Biochemist: A lone tyrosine sits on a helix in this site, among hydrophobic and charged neighbours. The target is a Geobacteraceae uracil-DNA glycosylase, or possibly one domain of it.

Its sequence is: MVCELFVCCRFLNNIMKELPKTAEYIKNKLCYGEYENCVRFRIYKEFGEKHIPFDLHPEDTEEVKKIIQCLRKREQAEK

The starting minibinder is: SSKAYLIEEIIDFLERLQKIPPSKTKKLVRIIFKVAKKIFPNLEKFVDKVGEEEIVLFSPSGKRLLRLRRDGFEIIPLN

Co-folded model of the target and the binder:
Amino acid sequence: MVCELFVCCRFLNNIMKELPKTAEYIKNKLCYGEYENCVRFRIYKEFGEKHIPFDLHPEDTEEVKKIIQCLRKREQAEK
Amino acid sequence: SSKAYLIEEIIDFLERLQKIPPSKTKKLVRIIFKVAKKIFPNLEKFVDKVGEEEIVLFSPSGKRLLRLRRDGFEIIPLN
């Protein structure tokens, strides 16, 4: 089973564009396997694709905590 | 050694970034630093007197040495 975000992932398609071998290594580690560990997918699942920061590394677990806190706060304010 | 081929790709990419002012590539260099740390987690870390983390990668061809930090890099040709 592969991550449904895979085809349109901006980290892979934009940032890693000129690093195709490195991108393929990351795909085999995350996107083709336990993609639930990808923090970009975790933001996608809870908030949707539009809320994924462009430059968020898929394994940056520290940064994702700050992002999720901010997004949850914003979502509550909109209700 | 099974991941060593990625070092040449990373160095090739960073050499292309040398043509661009560092102020415009700062975020991308930081992303590449995080990528390299995740791929090569057992690298010997060098902490300078300012406390900055540095990764040292030897190209498998033996032709280049990469010194990579969060905010910069240096590619050193090896004779």
């Amino acid at each position: 089973m592969v991550c449904e975000l895979f085809v349109c992932c901006r980290f892979l398609n934009n940032i890693m564009k000129e690093l195709p071998k490195t991108a393929e290594y990351i795909k085999n580690k995350l996107c083709y396997g336990e993609y639930e560990n990808c923090v970009r997918f975790r933001i996608y699942k809870e908030f949707g694709e539009k809320h994924i920061p462009f430059d968020l590394h898929p394994e940056d677990t520290e940064e994702v905590k700050k992002i999720i806190q901010c997004l949850r706060k914003r979502e509550q304010a909109e209700k | 050694s099974s991941k060593a081929y990625l070092i040449e790709e990373i160095i090739d990419f960073l050499e292309r970034l040398q043509k661009i002012p560092p102020s415009k590539t700062k975020k991308l260099v930081r992303i590449i630093f995080k990528v390299a740390k995740k791929i090569f987690p057992n690298l010997e870390k060098f902490v300078d007197k300012v406390g900055e983390e540095e990764i040292v990668l030897f190209s498998p061809s033996g032709k280049r040495l990469l010194r990579l930090r969060r905010d910069g890099f240096e590619i050193i040709p090896l004779n």

Structural biologist: All the structures and outcomes here are computed, with nothing measured at the bench. Binder helix 1 lies along target Glu18 to Thr22 and that tyrosine, Tyr25. Helix 2 reaches target Ile15, His57 and the acidic Asp55, Glu59 and Asp60. Each design is built on the best so far, the template, and compared with it.

Biochemist: How does L6D with L28R rank against the template?

Structural biologist: The template is predicted to bind more strongly. Binder Leu6 rests against target Lys21, Thr22 and Tyr25, whereas Asp6 keeps only Lys21, adding a salt bridge to it. Binder Arg28 gains contact with target Ile15. The lost hydrophobic cover may outweigh these gains, though neither substitution is isolated.

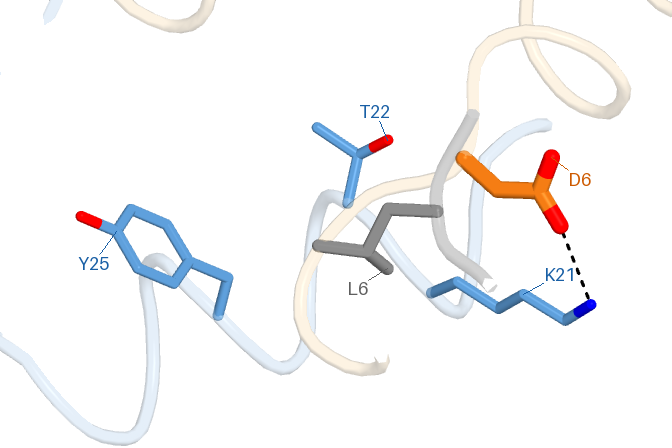
L6D beside target Lys21, Thr22 and Tyr25, with the old side chain gray, the new one orange and target residues blue. Here and below, any dashes link polar atoms that lie close in one sampled model; the text counts only contacts that most of the models share.

Biochemist: Might K27P with K34R bind more poorly?

Structural biologist: Yes, poorer binding is expected. Binder Lys27 pairs with target Asp55, and Pro27 has no lasting contact. Arg34 preserves the salt bridge to target Asp60. Proline lacks a backbone NH and may disturb helix 2, but the arginine could also contribute.

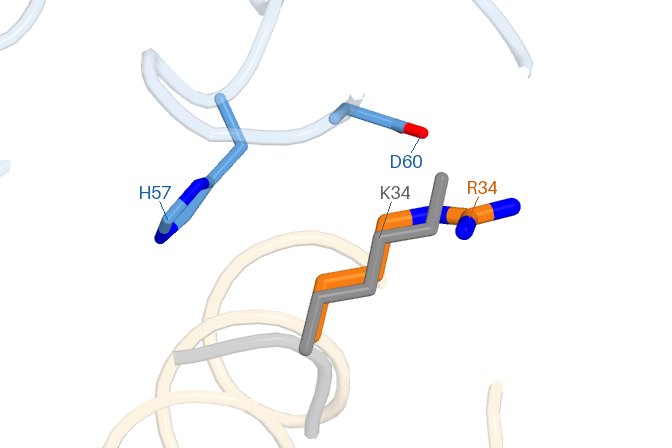
K34R with target His57 and Asp60.

Biochemist: With I10M and K27V, would the complex be more or less stable?

Structural biologist: About equally stable in the prediction, so the template stays. Binder Met10, like isoleucine, only grazes target Leu19 and Thr22. Val27 gives up the salt bridge to target Asp55, which suggests that this pairing is dispensable.

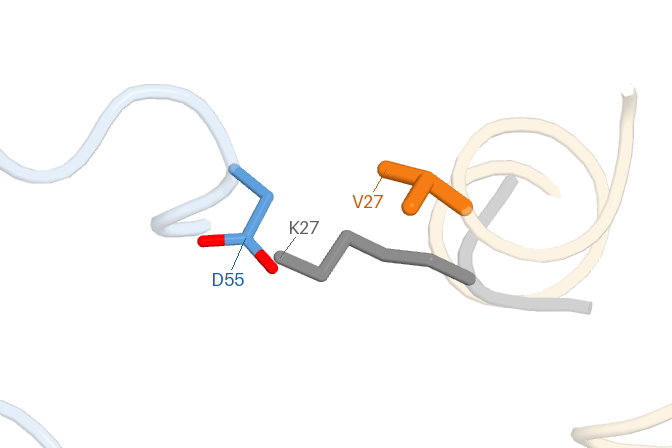
K27V with target Asp55.

Biochemist: Which binds more strongly, the template or a design with I10W, V35T and K38I?

Structural biologist: The new design is predicted to, and it becomes the template. Binder Trp10 hydrogen-bonds to target Thr22, which isoleucine's side chain cannot do. Thr35 keeps valine's contact with target His57 and adds a hydrogen bond, while Ile38 lies against His57 and Glu59 as lysine does. Target Asp55 switches partners from binder Lys27 to Arg30. The new hydrogen bonds plausibly help, but the credit belongs to the set.

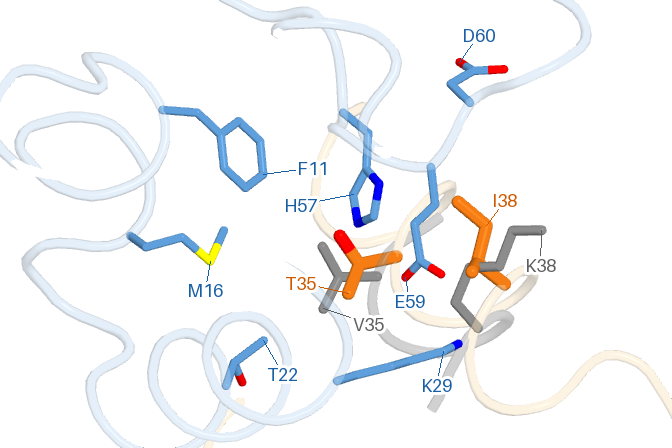
K38I and V35T, with target residues including His57, Glu59 and Asp60.

Biochemist: Would you expect E9Q with K27F to weaken binding?

Structural biologist: No, the prediction is better binding, and both carry forward. Binder Gln9 retains glutamate's hydrogen bonds to the backbone of target Lys21 and Thr22 and to the Thr22 side chain. Where Lys27 now hardly reaches target Asp55, Phe27 settles against target Ile15 and Phe54. That hydrophobic contact may explain the gain.

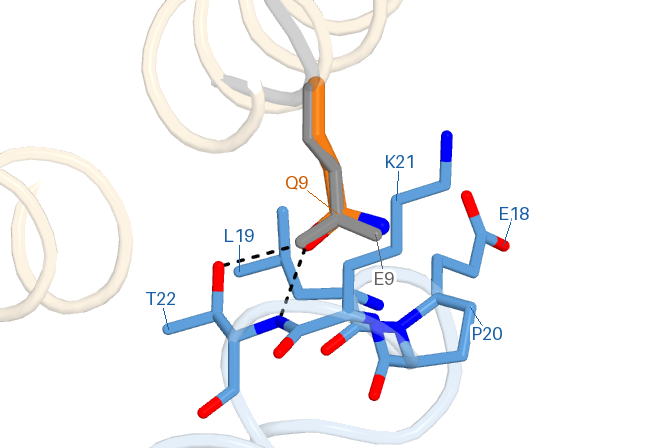
E9Q with target Glu18 through Thr22.

Biochemist: What happens to the stability of the complex with W10F and T35I?

Structural biologist: It is predicted to fall sharply. Both substitutions remove hydrogen-bonding groups, the indole NH that can serve target Thr22 and the hydroxyl facing target His57. The variant cannot be placed reliably, so blaming those losses is an inference from the template.

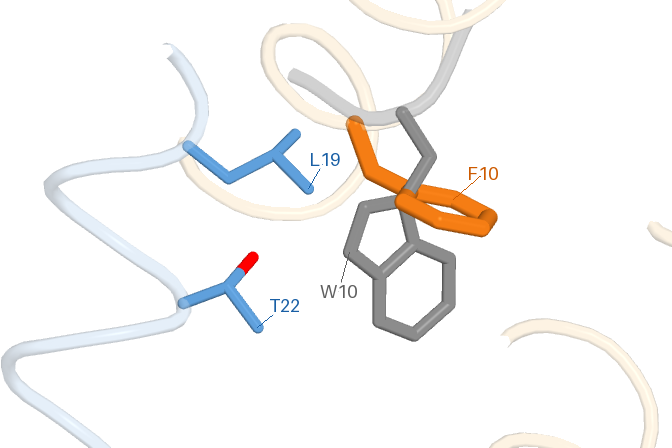
W10F overlaid on the template's pose, with target Leu19 and Thr22.

Biochemist: Where does W10Y with I39R rank?

Structural biologist: The template's computed binding is far stronger. Tyrosine may not reproduce the geometry of binder Trp10's bond to target Thr22, and Arg39 puts a charge where isoleucine meets target Tyr25. No dependable pose emerges to distinguish these possibilities.

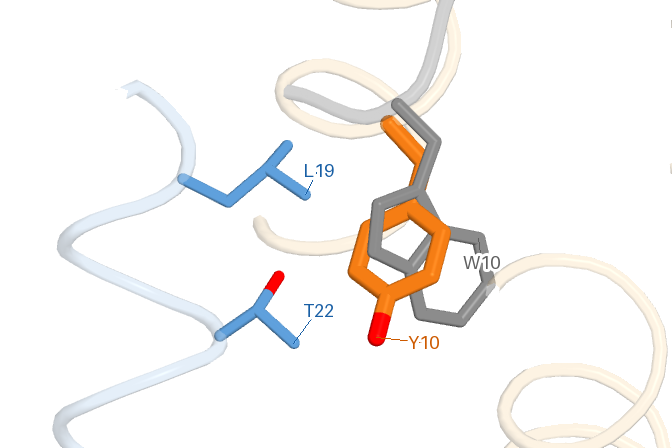
W10Y overlaid on the template's pose, with target Leu19 and Thr22.

Biochemist: Might Q9E, F13Y and F40A together bind more poorly?

Structural biologist: No, similar binding is expected, and the template is unchanged. Binder Glu9 makes the same hydrogen bonds as glutamine, and Tyr13 covers target Glu18 and Leu19 as phenylalanine does. Binder position 40, in a loop, has no persistent target contact with either side chain.

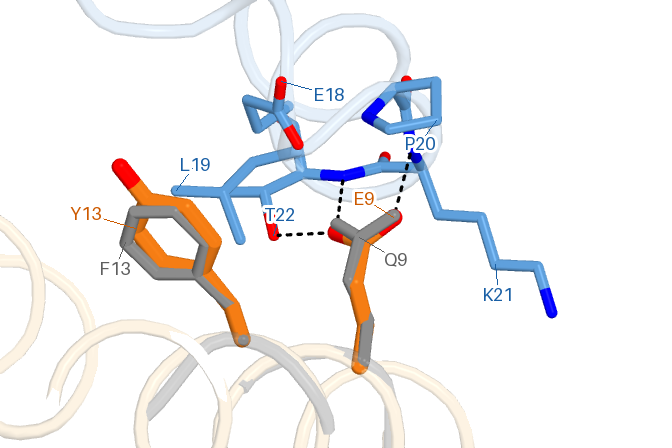
Q9E and F13Y with target Glu18 through Thr22.

Biochemist: If R16N and K34E go in, is the complex more or less stable?

Structural biologist: Less stable, as modelled. Binder Arg16 and Lys34 form salt bridges with target Glu18 and Asp60, respectively. The shorter, neutral Asn16 loses its partner, and Glu34, although touching target His57, brings a negative charge close to Asp60. Poorer charge matching is the likely cause.

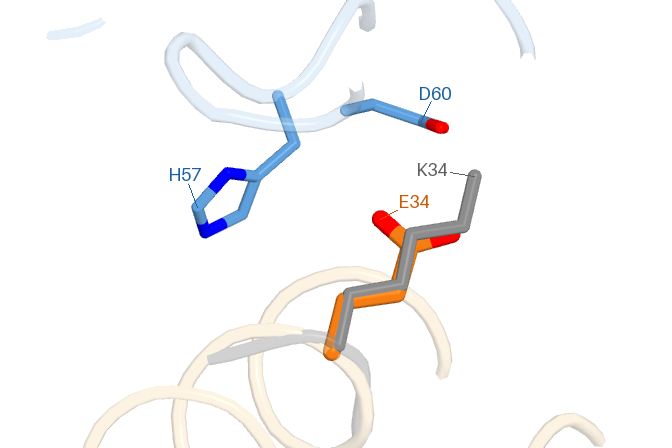
K34E with target His57 and Asp60.

Biochemist: How does L6I with F13H compare with the template?

Structural biologist: The template is predicted to bind far more strongly. Yet binder Ile6 still meets target Lys21, Thr22 and Tyr25, and His13 still meets Glu18 and Leu19. Binder Arg16 does lose its salt bridge, but the contacts don't fully explain so large a drop. Isoleucine's branching or histidine's polarity may fit less well.

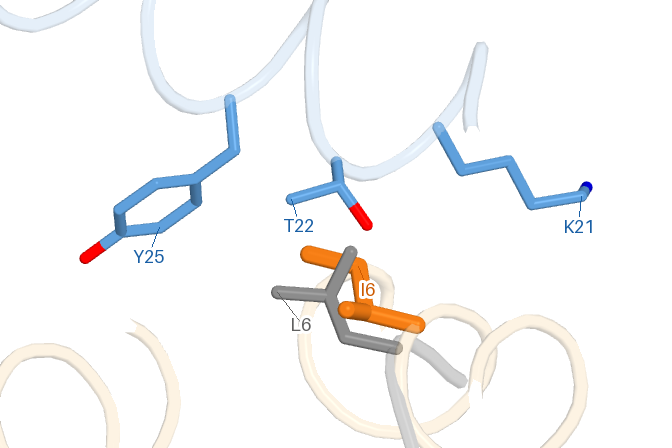
L6I with target Lys21, Thr22 and Tyr25.

Biochemist: Could Q9T, R16M and I38Y reduce binding?

Structural biologist: Yes, much poorer binding is expected, and the binder's placement is uncertain. Threonine may be too short for binder Gln9's hydrogen bonds, and methionine cannot form a salt bridge with target Glu18. Tyrosine also adds bulk where binder Ile38 touches target Glu59. Any of these could contribute.

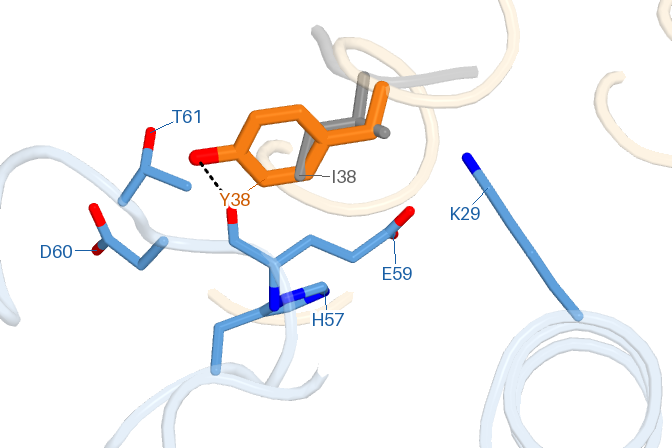
I38Y with target residues including His57, Glu59 and Asp60.

Biochemist: Would L6N with R30F make the complex more or less stable?

Structural biologist: Far less stable, by prediction, with no trustworthy pose. Polar Asn6 replaces the leucine lying against target Lys21, Thr22 and Tyr25. Binder Arg30 only brushes target Asp55 in this template, so I suspect position 6, without excluding Phe30.

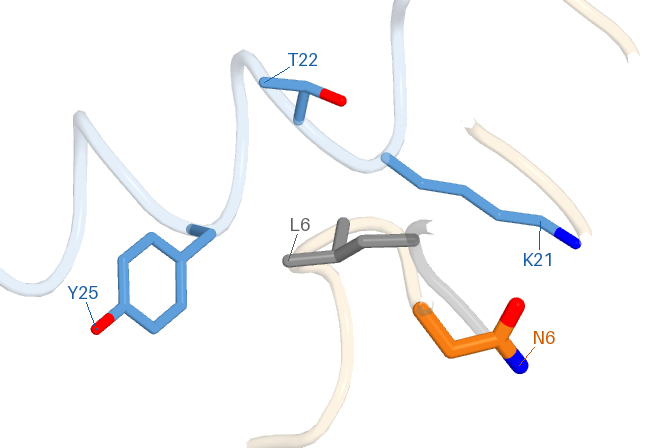
L6N overlaid on the template's pose, with target Lys21, Thr22 and Tyr25.

Biochemist: Rank the design with L6A, Q9L and F27Y against the template.

Structural biologist: The template has the stronger predicted binding. Binder Ala6 loses leucine's contacts, Leu9 touches target Lys21 without glutamine's hydrogen bonds, and Tyr27 meets target Asp55 instead of Ile15 and Phe54. The binder shifts, so that its Asp12 bonds to the target's Lys21 backbone and its Trp10 loses the bond to Thr22. Weaker anchoring of helix 1 may allow that movement.

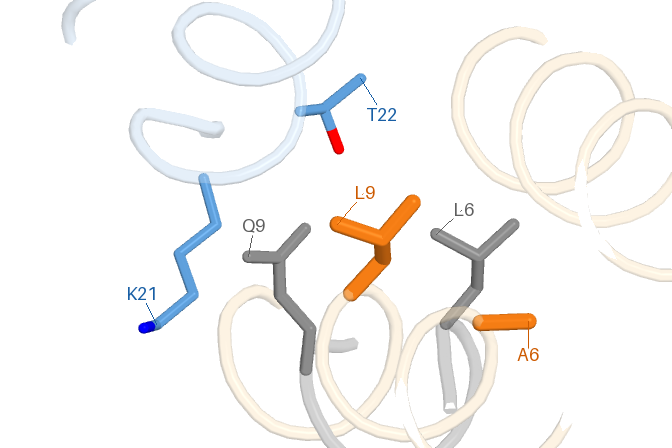
Q9L and L6A with target Lys21 and Thr22, the old binder overlaid on the new pose.

Biochemist: Might Y5F, Q9F and F13L bind more poorly?

Structural biologist: Yes, far poorer binding is expected. Binder Phe5 loses tyrosine's contact with target Lys21, and Phe9 makes none of glutamine's interactions. Leu13 keeps target Leu19 but not Glu18, which also loses its salt bridge to binder Arg16. New contacts from binder Leu28 and Ile38 apparently cannot compensate.

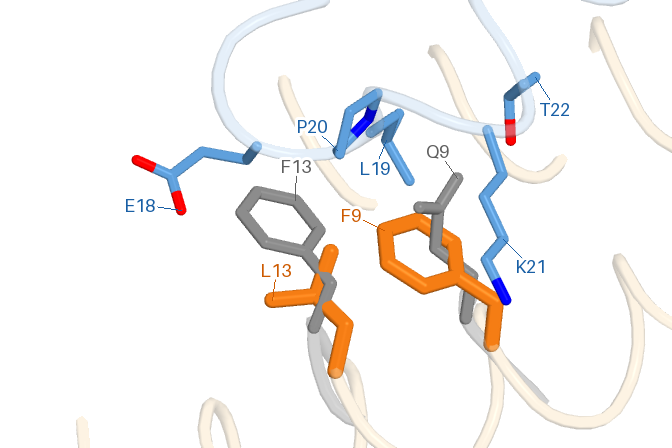
Q9F and F13L with target Glu18 through Thr22.

Biochemist: With Q9E and I39Y, is the complex more or less stable?

Structural biologist: More stable in the prediction, so this becomes the template. Binder Ile39 touches only target Tyr25. Tyr39 keeps that contact and extends to target His57 and Glu59, hydrogen-bonding to both, although binder Thr35 loses its own bond to His57. Glu9 retains glutamine's hydrogen bonds and adds contact with target Pro20. Since the earlier design containing Q9E comes out level, Tyr39 seems the likelier contributor.

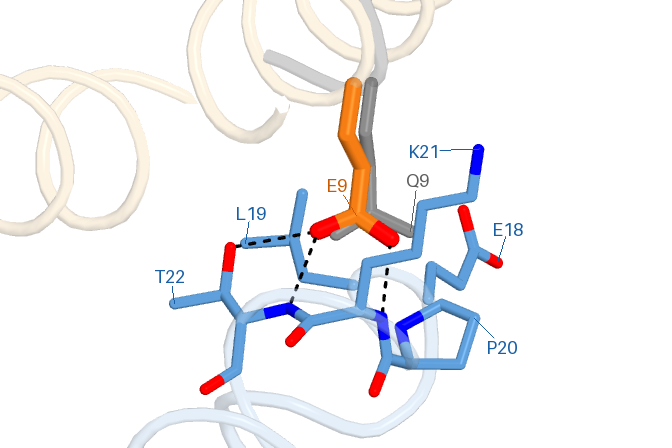
Q9E with target Glu18 through Thr22.

Biochemist: Which is stronger, the template or a design with Y5F, L6A and E9R?

Structural biologist: The template, according to the prediction. Binder Arg9 merely skims target Leu19 and lacks glutamate's hydrogen bonds, while Ala6 keeps only target Lys21. Binder Phe5 now meets target Thr22 and Tyr25, and its backbone and that of Ala4 bond to Thr22. These replacements seem insufficient.

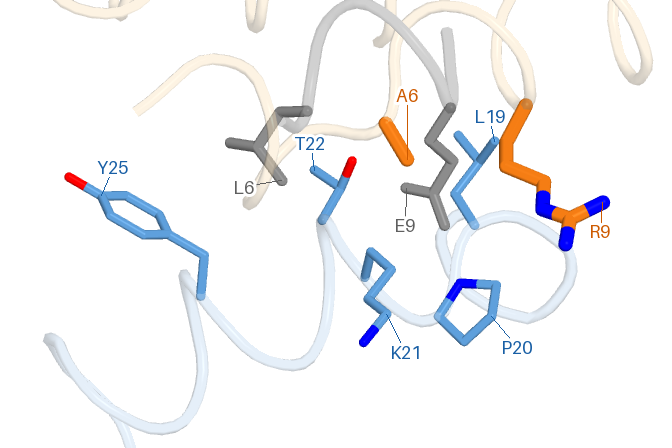
E9R and L6A with target Leu19, Pro20, Lys21, Thr22 and Tyr25.

Biochemist: Which design is best overall?

Structural biologist: The one produced by Q9E and I39Y, which is predicted to bind far better than the start. It carries I10W, K27F, V35T, K38I and I39Y, with position 9 back at glutamate.

Its sequence is: SSKAYLIEEWIDFLERLQKIPPSKTKFLVRIIFKTAKIYFPNLEKFVDKVGEEEIVLFSPSGKRLLRLRRDGFEIIPLN

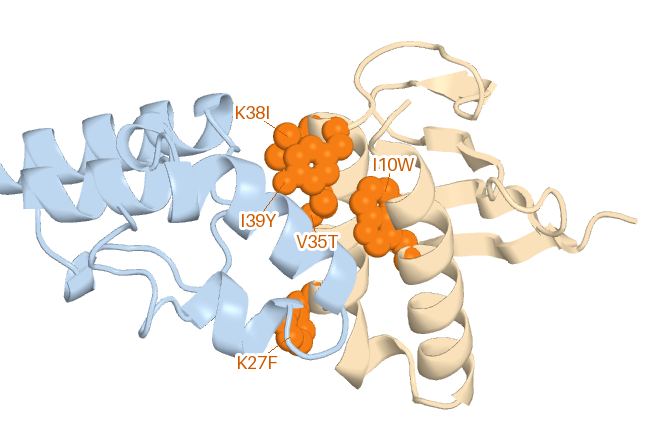
The whole final complex, with the target pale blue, the binder pale orange and side chains that differ from the start as orange spheres.

Biochemist: So what does this target want from a binder?

Structural biologist: The substitutions come in groups, so individual preferences are inferences. On binder helix 1, the predictions favor glutamate or glutamine at position 9 to hydrogen-bond with the target's Lys21 and Thr22 backbone. Around it they favor Leu6 against target Tyr25, Trp10 bonding to Thr22, phenylalanine or tyrosine at 13 over Leu19, and Arg16 opposite Glu18.

On helix 2, they favor hydrophobic Ile31 and Ile32 against target Phe11, Ile15 and Leu19, and Lys34 opposite Asp60. Binder Thr35 and Ile38 sit by target His57, with Tyr39 spanning Tyr25, His57 and Glu59. Binder Phe27 arrives with a gain, though it is not among the final design's steady contacts.

The predictions disfavor designs with a small, polar or beta-branched residue at binder position 6, a position 9 that loses its hydrogen bonds, or a smaller aromatic replacing Trp10. They also argue against proline at 27 and a negative charge facing target Asp60.